Target, shikimate kinase from Planctomycetota: MNLTLIGYRGTGKTSAGKLLAHQLGWSFVDTDVLIVERAAMTIKEIFAAEGEAGFRDRESAVITDVCARNNTVISAGGGAILRPQNVAAMKNAGPVVWLQADADTLWQRISADAATTANRPNLTAAGGVAEIKELLAKRTPLYAAAADHTLNVATLSVDEVVAALMKIARPSR

Starting minibinder: DEIDYSKFSKPQLEFLFEFLKDKIMDKLDEIPDAKQKKEKKKYRKLYIELYDIQDFNPEEFKKFAKKLNQ

The predicted pose of the binder on its target:
Amino acid sequence: MNLTLIGYRGTGKTSAGKLLAHQLGWSFVDTDVLIVERAAMTIKEIFAAEGEAGFRDRESAVITDVCARNNTVISAGGGAILRPQNVAAMKNAGPVVWLQADADTLWQRISADAATTANRPNLTAAGGVAEIKELLAKRTPLYAAAADHTLNVATLSVDEVVAALMKIARPSR
Amino acid sequence: DEIDYSKFSKPQLEFLFEFLKDKIMDKLDEIPDAKQKKEKKKYRKLYIELYDIQDFNPEEFKKFAKKLNQ
């Protein structure tokens, strides 16, 4: 059995996924990292040589391979859910969990660092705020359709996220 | 009027980088075939140039944002 994490990168998908895999005694795979390793090329180099279609084909090949493994926590790239065959492979391999949060909440958490609380830049000042919200709005139905479970992580620590994921991976009798 | 990217933390610039990467890829996936080859070539170039931003440098980020909005 595998467990796949989907959602936007700022939801703590990689951090929570690594901790979950460690606690389960499972492997951890980030699909973008595996694409790079297999191609022996950076993502920039793949794109320059093969374009967007080549990257998407490599992404699908990696999804197929990692979903055939066992005892693996999979952090799927943000675009992995765009192809129905990728979604089918992930769901057949085990639970697919959407780590959900809105962009404004993630932005404020990221900017809450440090001694600059008096200087609080918000997402509306970042340029492209509408573009970020537009992208999230386009992807929300796709994440919802792909997910077996949804976990709203806006108010959760990484440890709380991992505790919830453990219950999904090892449901109590 | 212009956004001062030097005011954002490095994690915020990393967040914007990842989001812009995904936005450009989704745009490329959406652009129809041969009728829009010029627009598709523009976004392919933008994707590559996004990766030329070294260490999330705010001045390079500013230059990139201007190109994206053209």

All structures and binding outcomes described here are computed predictions, not measurements.

## Mutant 1: P32K

P32K ranks about level with the starting sequence, which remains the working design. Neither proline nor lysine makes a steady target contact from this binder loop.

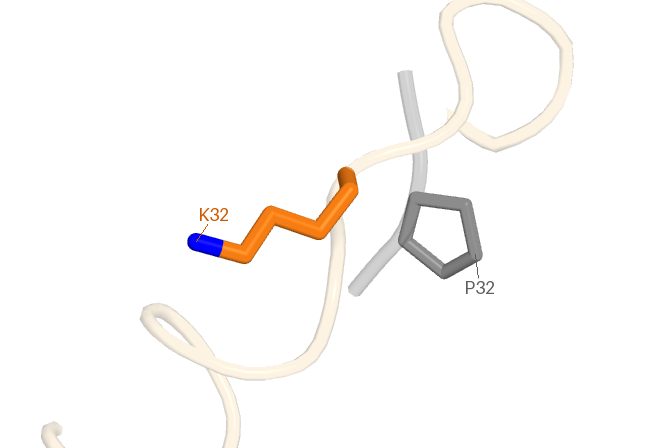
P32K, with no target residue close enough to draw; close-ups show old side chains in gray, new ones in orange and target residues in blue. In every panel, a dashed line is a polar contact in that particular model; the description keeps to bonds found in a majority of the models.

## Mutant 2: F19A

F19A ranks better and becomes the working design. In binder helix 1, F19 lies against target E131, I132 and L135, whereas alanine only grazes this patch. Binder L20 now reaches target E131, and binder K23 forms a salt bridge with target E134. Removing the ring may let the helix settle closer.

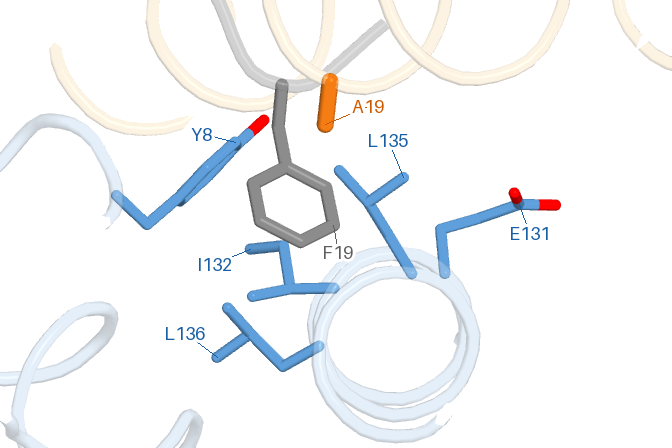
F19A with target Y8, E131, I132, L135 and L136.

## Mutant 3: F8P+E18M+L20F+D29E

F8P+E18M+L20F+D29E scores below the working design and is dropped. It replaces a loop ring resting on target W107, a leucine touching target E131, and acids paired with target R9 and R56. The complex cannot be placed reliably, and no single mutation can be blamed.

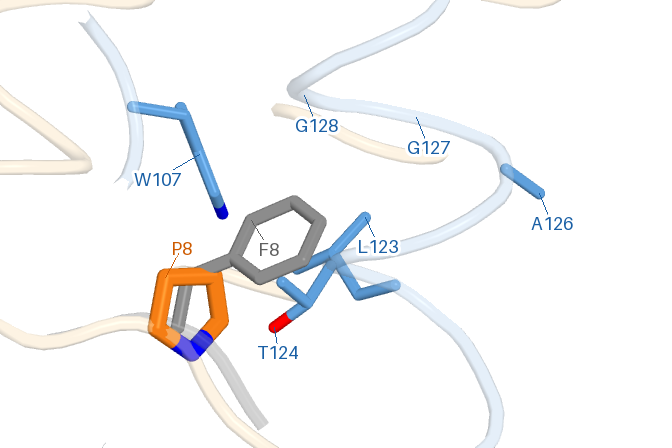
F8P with target W107, L123, T124 and A126 to G128.

## Mutant 4: Y47G

The predicted effect of Y47G is strongly negative. In binder helix 2, Y47 rests on target F47. Glycine removes that ring and generally destabilizes helices, but without a dependable model of the complex, the cause in this background is uncertain.

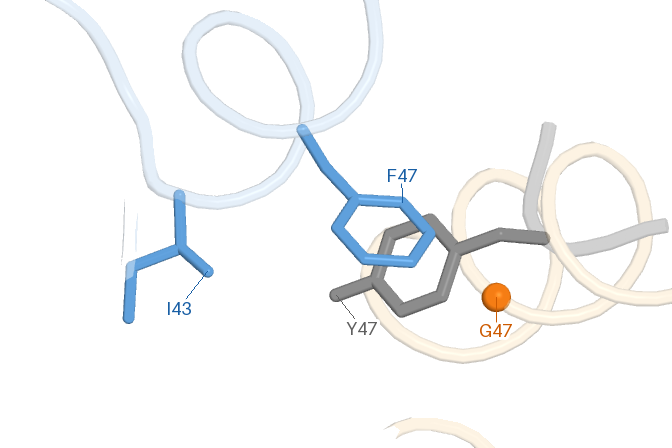
Y47G with target I43 and F47.

## Mutant 5: P11W

P11W ranks far worse. Binder P11, in helix 1, only brushes target I110. Tryptophan may be too bulky here, although the mutant yields no reliable binding geometry to confirm this.

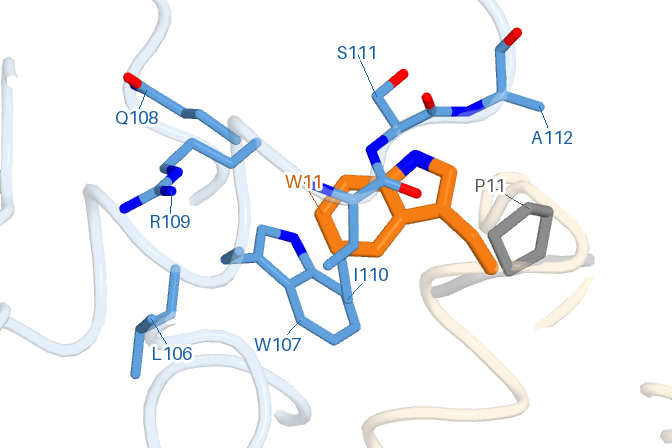
P11W, overlaid on the earlier design's pose, with target L106 to A112.

## Mutant 6: D29Y

D29Y scores below the working design and is not kept. It removes the charge with which binder helix 1 pairs with target R56. The tyrosine's position is uncertain, so contacts do not settle the cause.

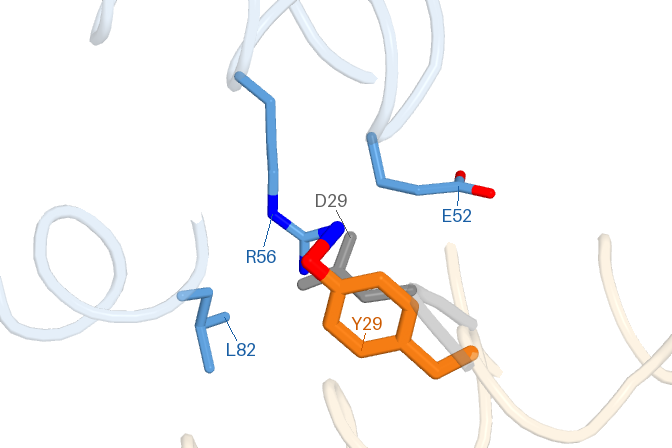
D29Y with target E52, R56 and L82.

## Mutant 7: M25F

M25F ranks worse. In binder helix 1, phenylalanine keeps methionine's contacts with target F47, E52 and F55 and adds R56, but binder F8 and L20 lose touch with target G128 and E131, respectively. The rigid ring may shift the helix where flexible methionine adapts.

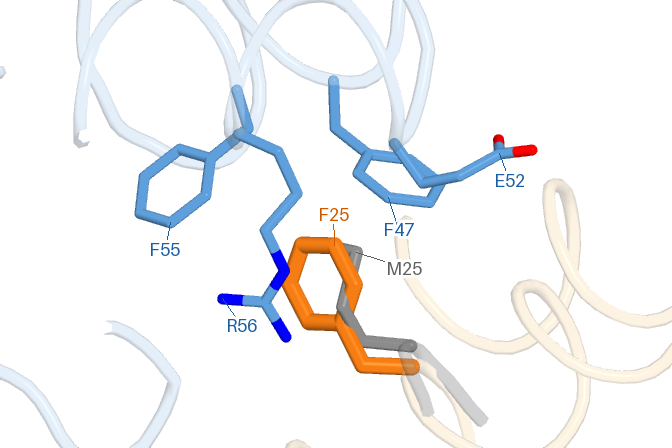
M25F with target F47, E52, F55 and R56.

## Mutant 8: F17K+K23Y+A65I+N69R

For F17K+K23Y+A65I+N69R the predicted effect is positive, and the set enters the working design. In binder helix 1, Y23 lies against target E131 and E134, replacing lysine's salt bridges, while position 17 stays off the target. In helix 3, R69 forms a new salt bridge with target E131, which I65 lightly touches. Recruiting this helix plausibly helps, though no mutation is tested alone.

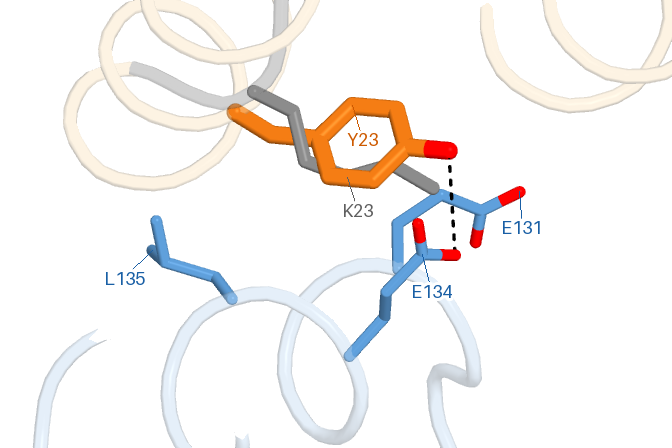
K23Y with target E131, E134 and L135.

## Mutant 9: D26Q+D29R

D26Q+D29R ranks far worse. Both acids in binder helix 1 pair with target R56, and D26 also with target R139. Removing them and adding a positive charge may cause repulsion, but the binder's placement is too uncertain to show it.

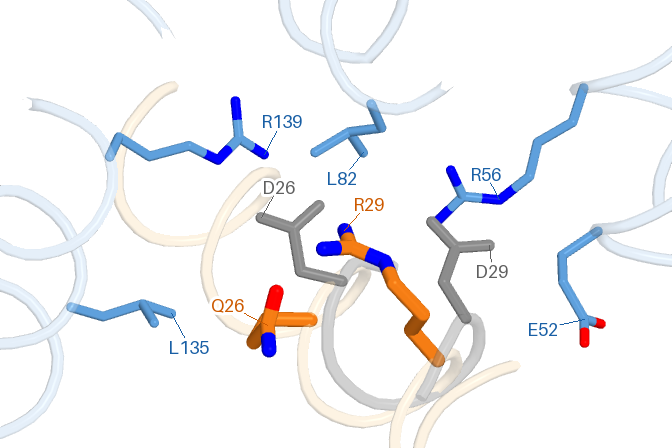
D26Q+D29R with target E52, R56, L82, L135 and R139.

## Mutant 10: R44M

R44M scores far below the working design. In binder helix 2, R44 rests on target F47 and forms a salt bridge with target E52. Methionine loses the bridge and scarcely reaches F47, while binder D29 ends up near the like-charged E52. Arginine's charged, hydrogen-bonding tip appears important.

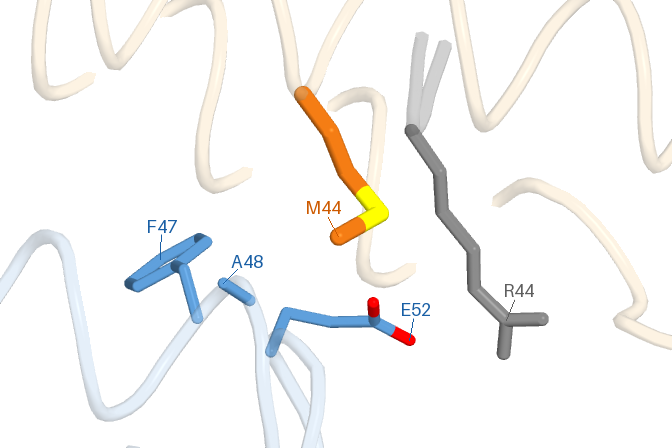
R44M with target F47, A48 and E52.

## Mutant 11: R44P

The predicted effect of R44P is strongly negative. Proline still touches target F47, but the bridge to target E52 is again lost, and binder Q12 separates from target W107. Proline may also distort helix 2, though both substitutions suggest that nonpolar contact cannot replace arginine.

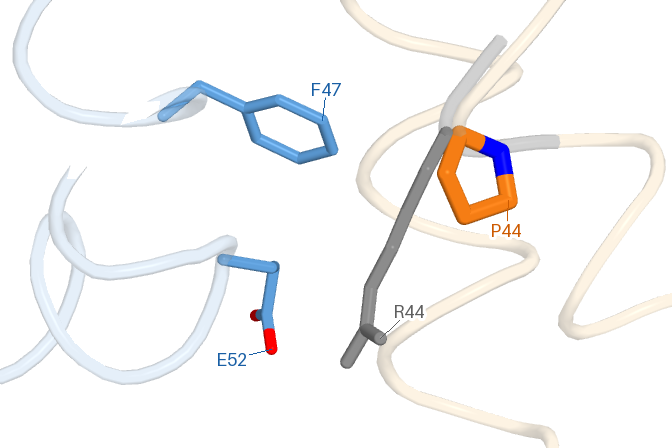
R44P with target F47 and E52.

## Mutant 12: D1R+K40E

D1R+K40E ranks worse. The binder's first residue loses a marginal contact with target G127, and position 40 in helix 2 loses its salt bridge with target E52. The charge reversal near E52 is the likelier cause, but it is not isolated.

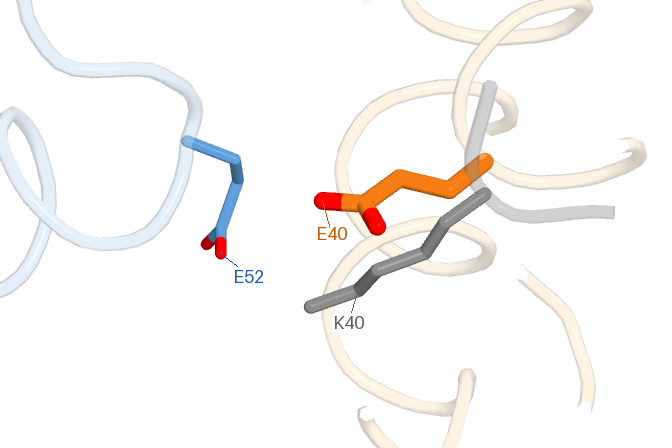
K40E with target E52.

## Mutant 13: A19F+Y23K+Y51L+I65A

A19F+Y23K+Y51L+I65A scores far below the working design. Binder F19 spreads over target Y8, E131, I132 and L135, and binder K23 regains its salt bridges. Binder L51 keeps tyrosine's contacts with target I43 and K44, while A65 loses touch with the target. The binder's N-terminal loop also leaves target P121 and G128. The result fits a preference for a small residue at 19, without proving it.

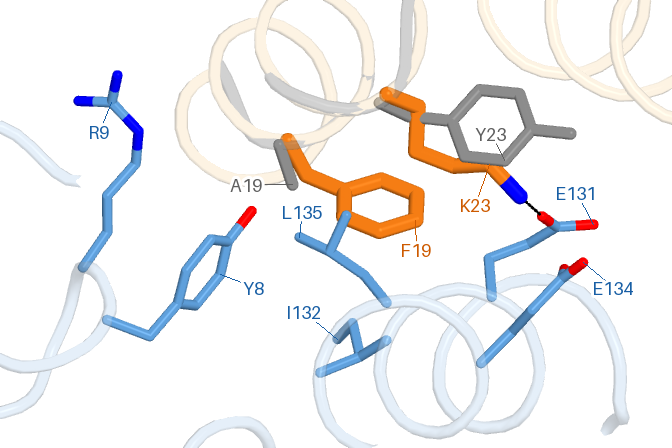
A19F and Y23K with target Y8, R9, E131, I132, E134 and L135.

## Mutant 14: D26S

D26S has a negative predicted effect. Binder D26 bridges target R56 and R139, whereas the shorter, neutral serine holds no steady contact. This single mutation suggests that the acid itself matters.

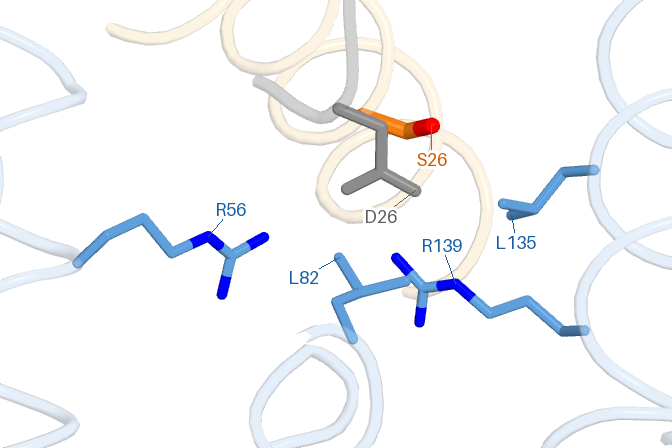
D26S with target R56, L82, L135 and R139.

## Mutant 15: L28F

L28F ranks worse. The ring touches target F47 and E52, as leucine does, but farther along helix 1, binder F15 leaves target Y8 and R9, and binder Q12 loses its hydrogen bond to target W107. As at position 25, added bulk may displace the helix.

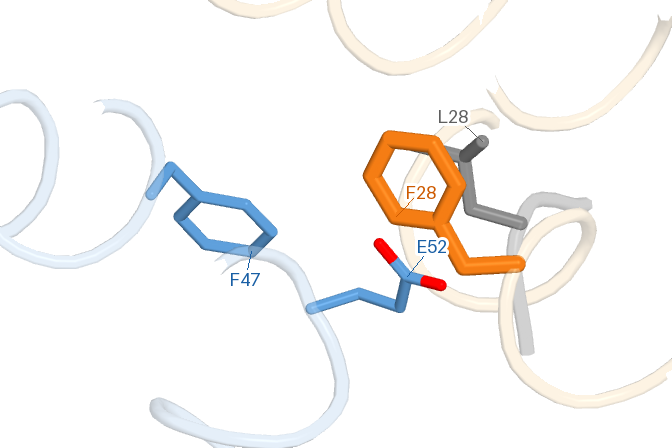
L28F with target F47 and E52.

## Mutant 16: D29Y

This time D29Y scores above the working design and is carried forward. Binder Y29 trades the salt bridge with target R56 for packing against target L82 and a hydrogen bond to its backbone. Binder D22 and D26 gain contacts with target Y8 and L135, respectively. The same mutation ranked worse before F17K+K23Y+A65I+N69R was adopted, so its value appears to depend on that background.

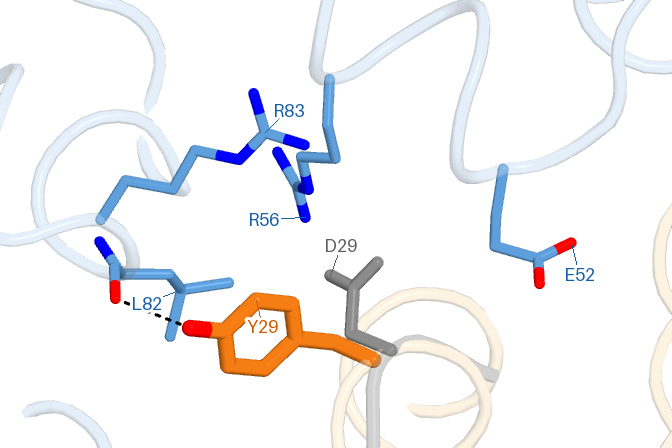
D29Y with target E52, R56, L82 and R83.

## Mutant 17: Y47G+K62E

Y47G+K62E ranks better, and both mutations join the working design. Binder G47 hardly touches target F47, but binder Y51 now rests on that ring, and binder R44 hydrogen-bonds to the backbone of target A48. Helix 2 may be repacking into the freed space. Position 62, in helix 3, stays off the target. Since Y47G alone ranked far worse earlier, the reversal could reflect K62E, the intervening mutations or both.

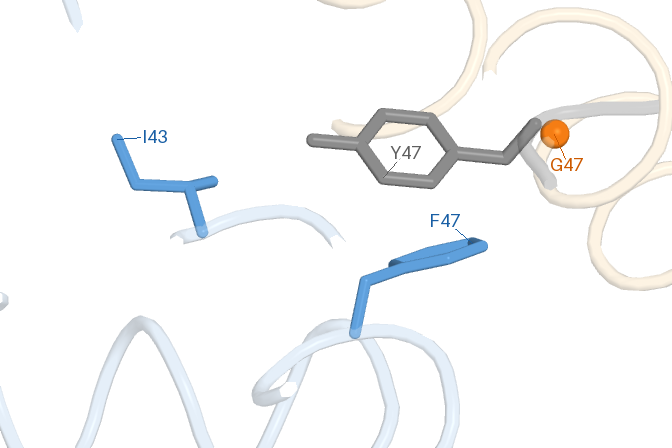
Y47G with target I43 and F47.

## Mutant 18: S9M+Y29Q+F61H+R69K

The predicted effect of S9M+Y29Q+F61H+R69K is strongly negative. Beforehand, binder S9 grazes target S111 and R120, while binder Y29, F61 and R69 engage target L82, V129 and E131, respectively. No trustworthy arrangement emerges for the mutant, and the individual effects cannot be separated.

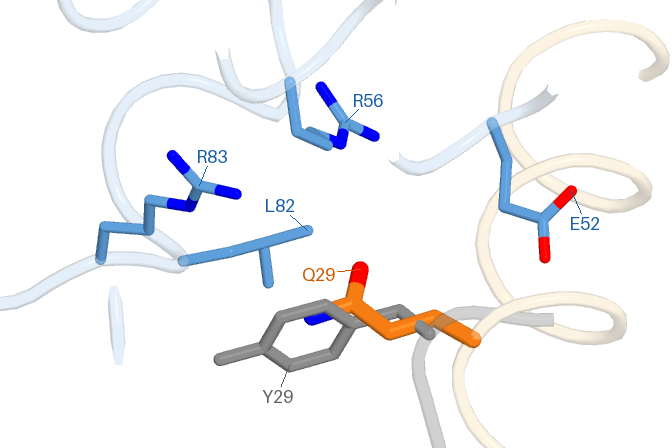
Y29Q with target E52, R56, L82 and R83.

## Final design

The best design is mutant 17, which carries F17K+F19A+K23Y+D29Y+Y47G+K62E+A65I+N69R. It ranks far better than the start, and its interface is predicted with confidence.

Final sequence: DEIDYSKFSKPQLEFLKEALKDYIMDKLYEIPDAKQKKEKKKYRKLGIELYDIQDFNPEEFEKFIKKLRQ

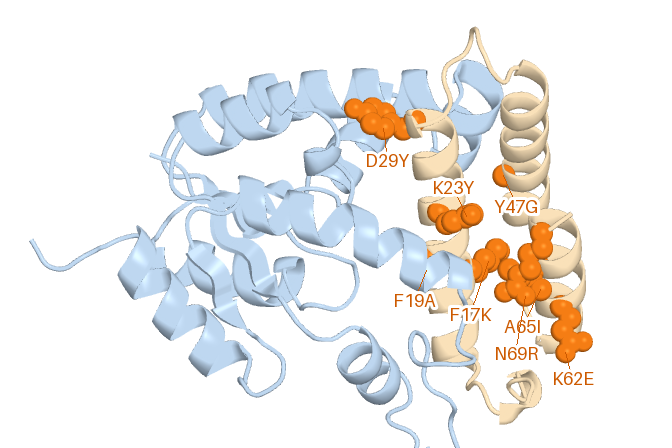
The final complex, with the target in pale blue, the binder in pale orange and side chains that differ from the start as orange spheres.

## What the predictions favor

Binder helix 1 carries most of the modelled interface. Its Q12, F15 and L16, with F8 from the preceding loop, cover target W107, although none is tested alone. The predictions favor a small residue at binder position 19, facing target I132, and the aliphatic M25 and L28 against target F47. They also favor an acid at binder position 26, between target R56 and R139; binder E18 and D22 similarly pair with target R9.

In helix 2, arginine is preferred at 44, where it finally hydrogen-bonds to the backbone of target F47 and A48. Binder Y23, I65 and R69 surround target E131 and are supported as part of a group. Tyrosine at 29 and glycine at 47 are favored only in the later backgrounds, the glycine together with K62E.

The predictions argue against bulky rings at binder positions 11, 19, 25 and 28, against neutralizing D26 or R44, and, less certainly, against an acid at 40.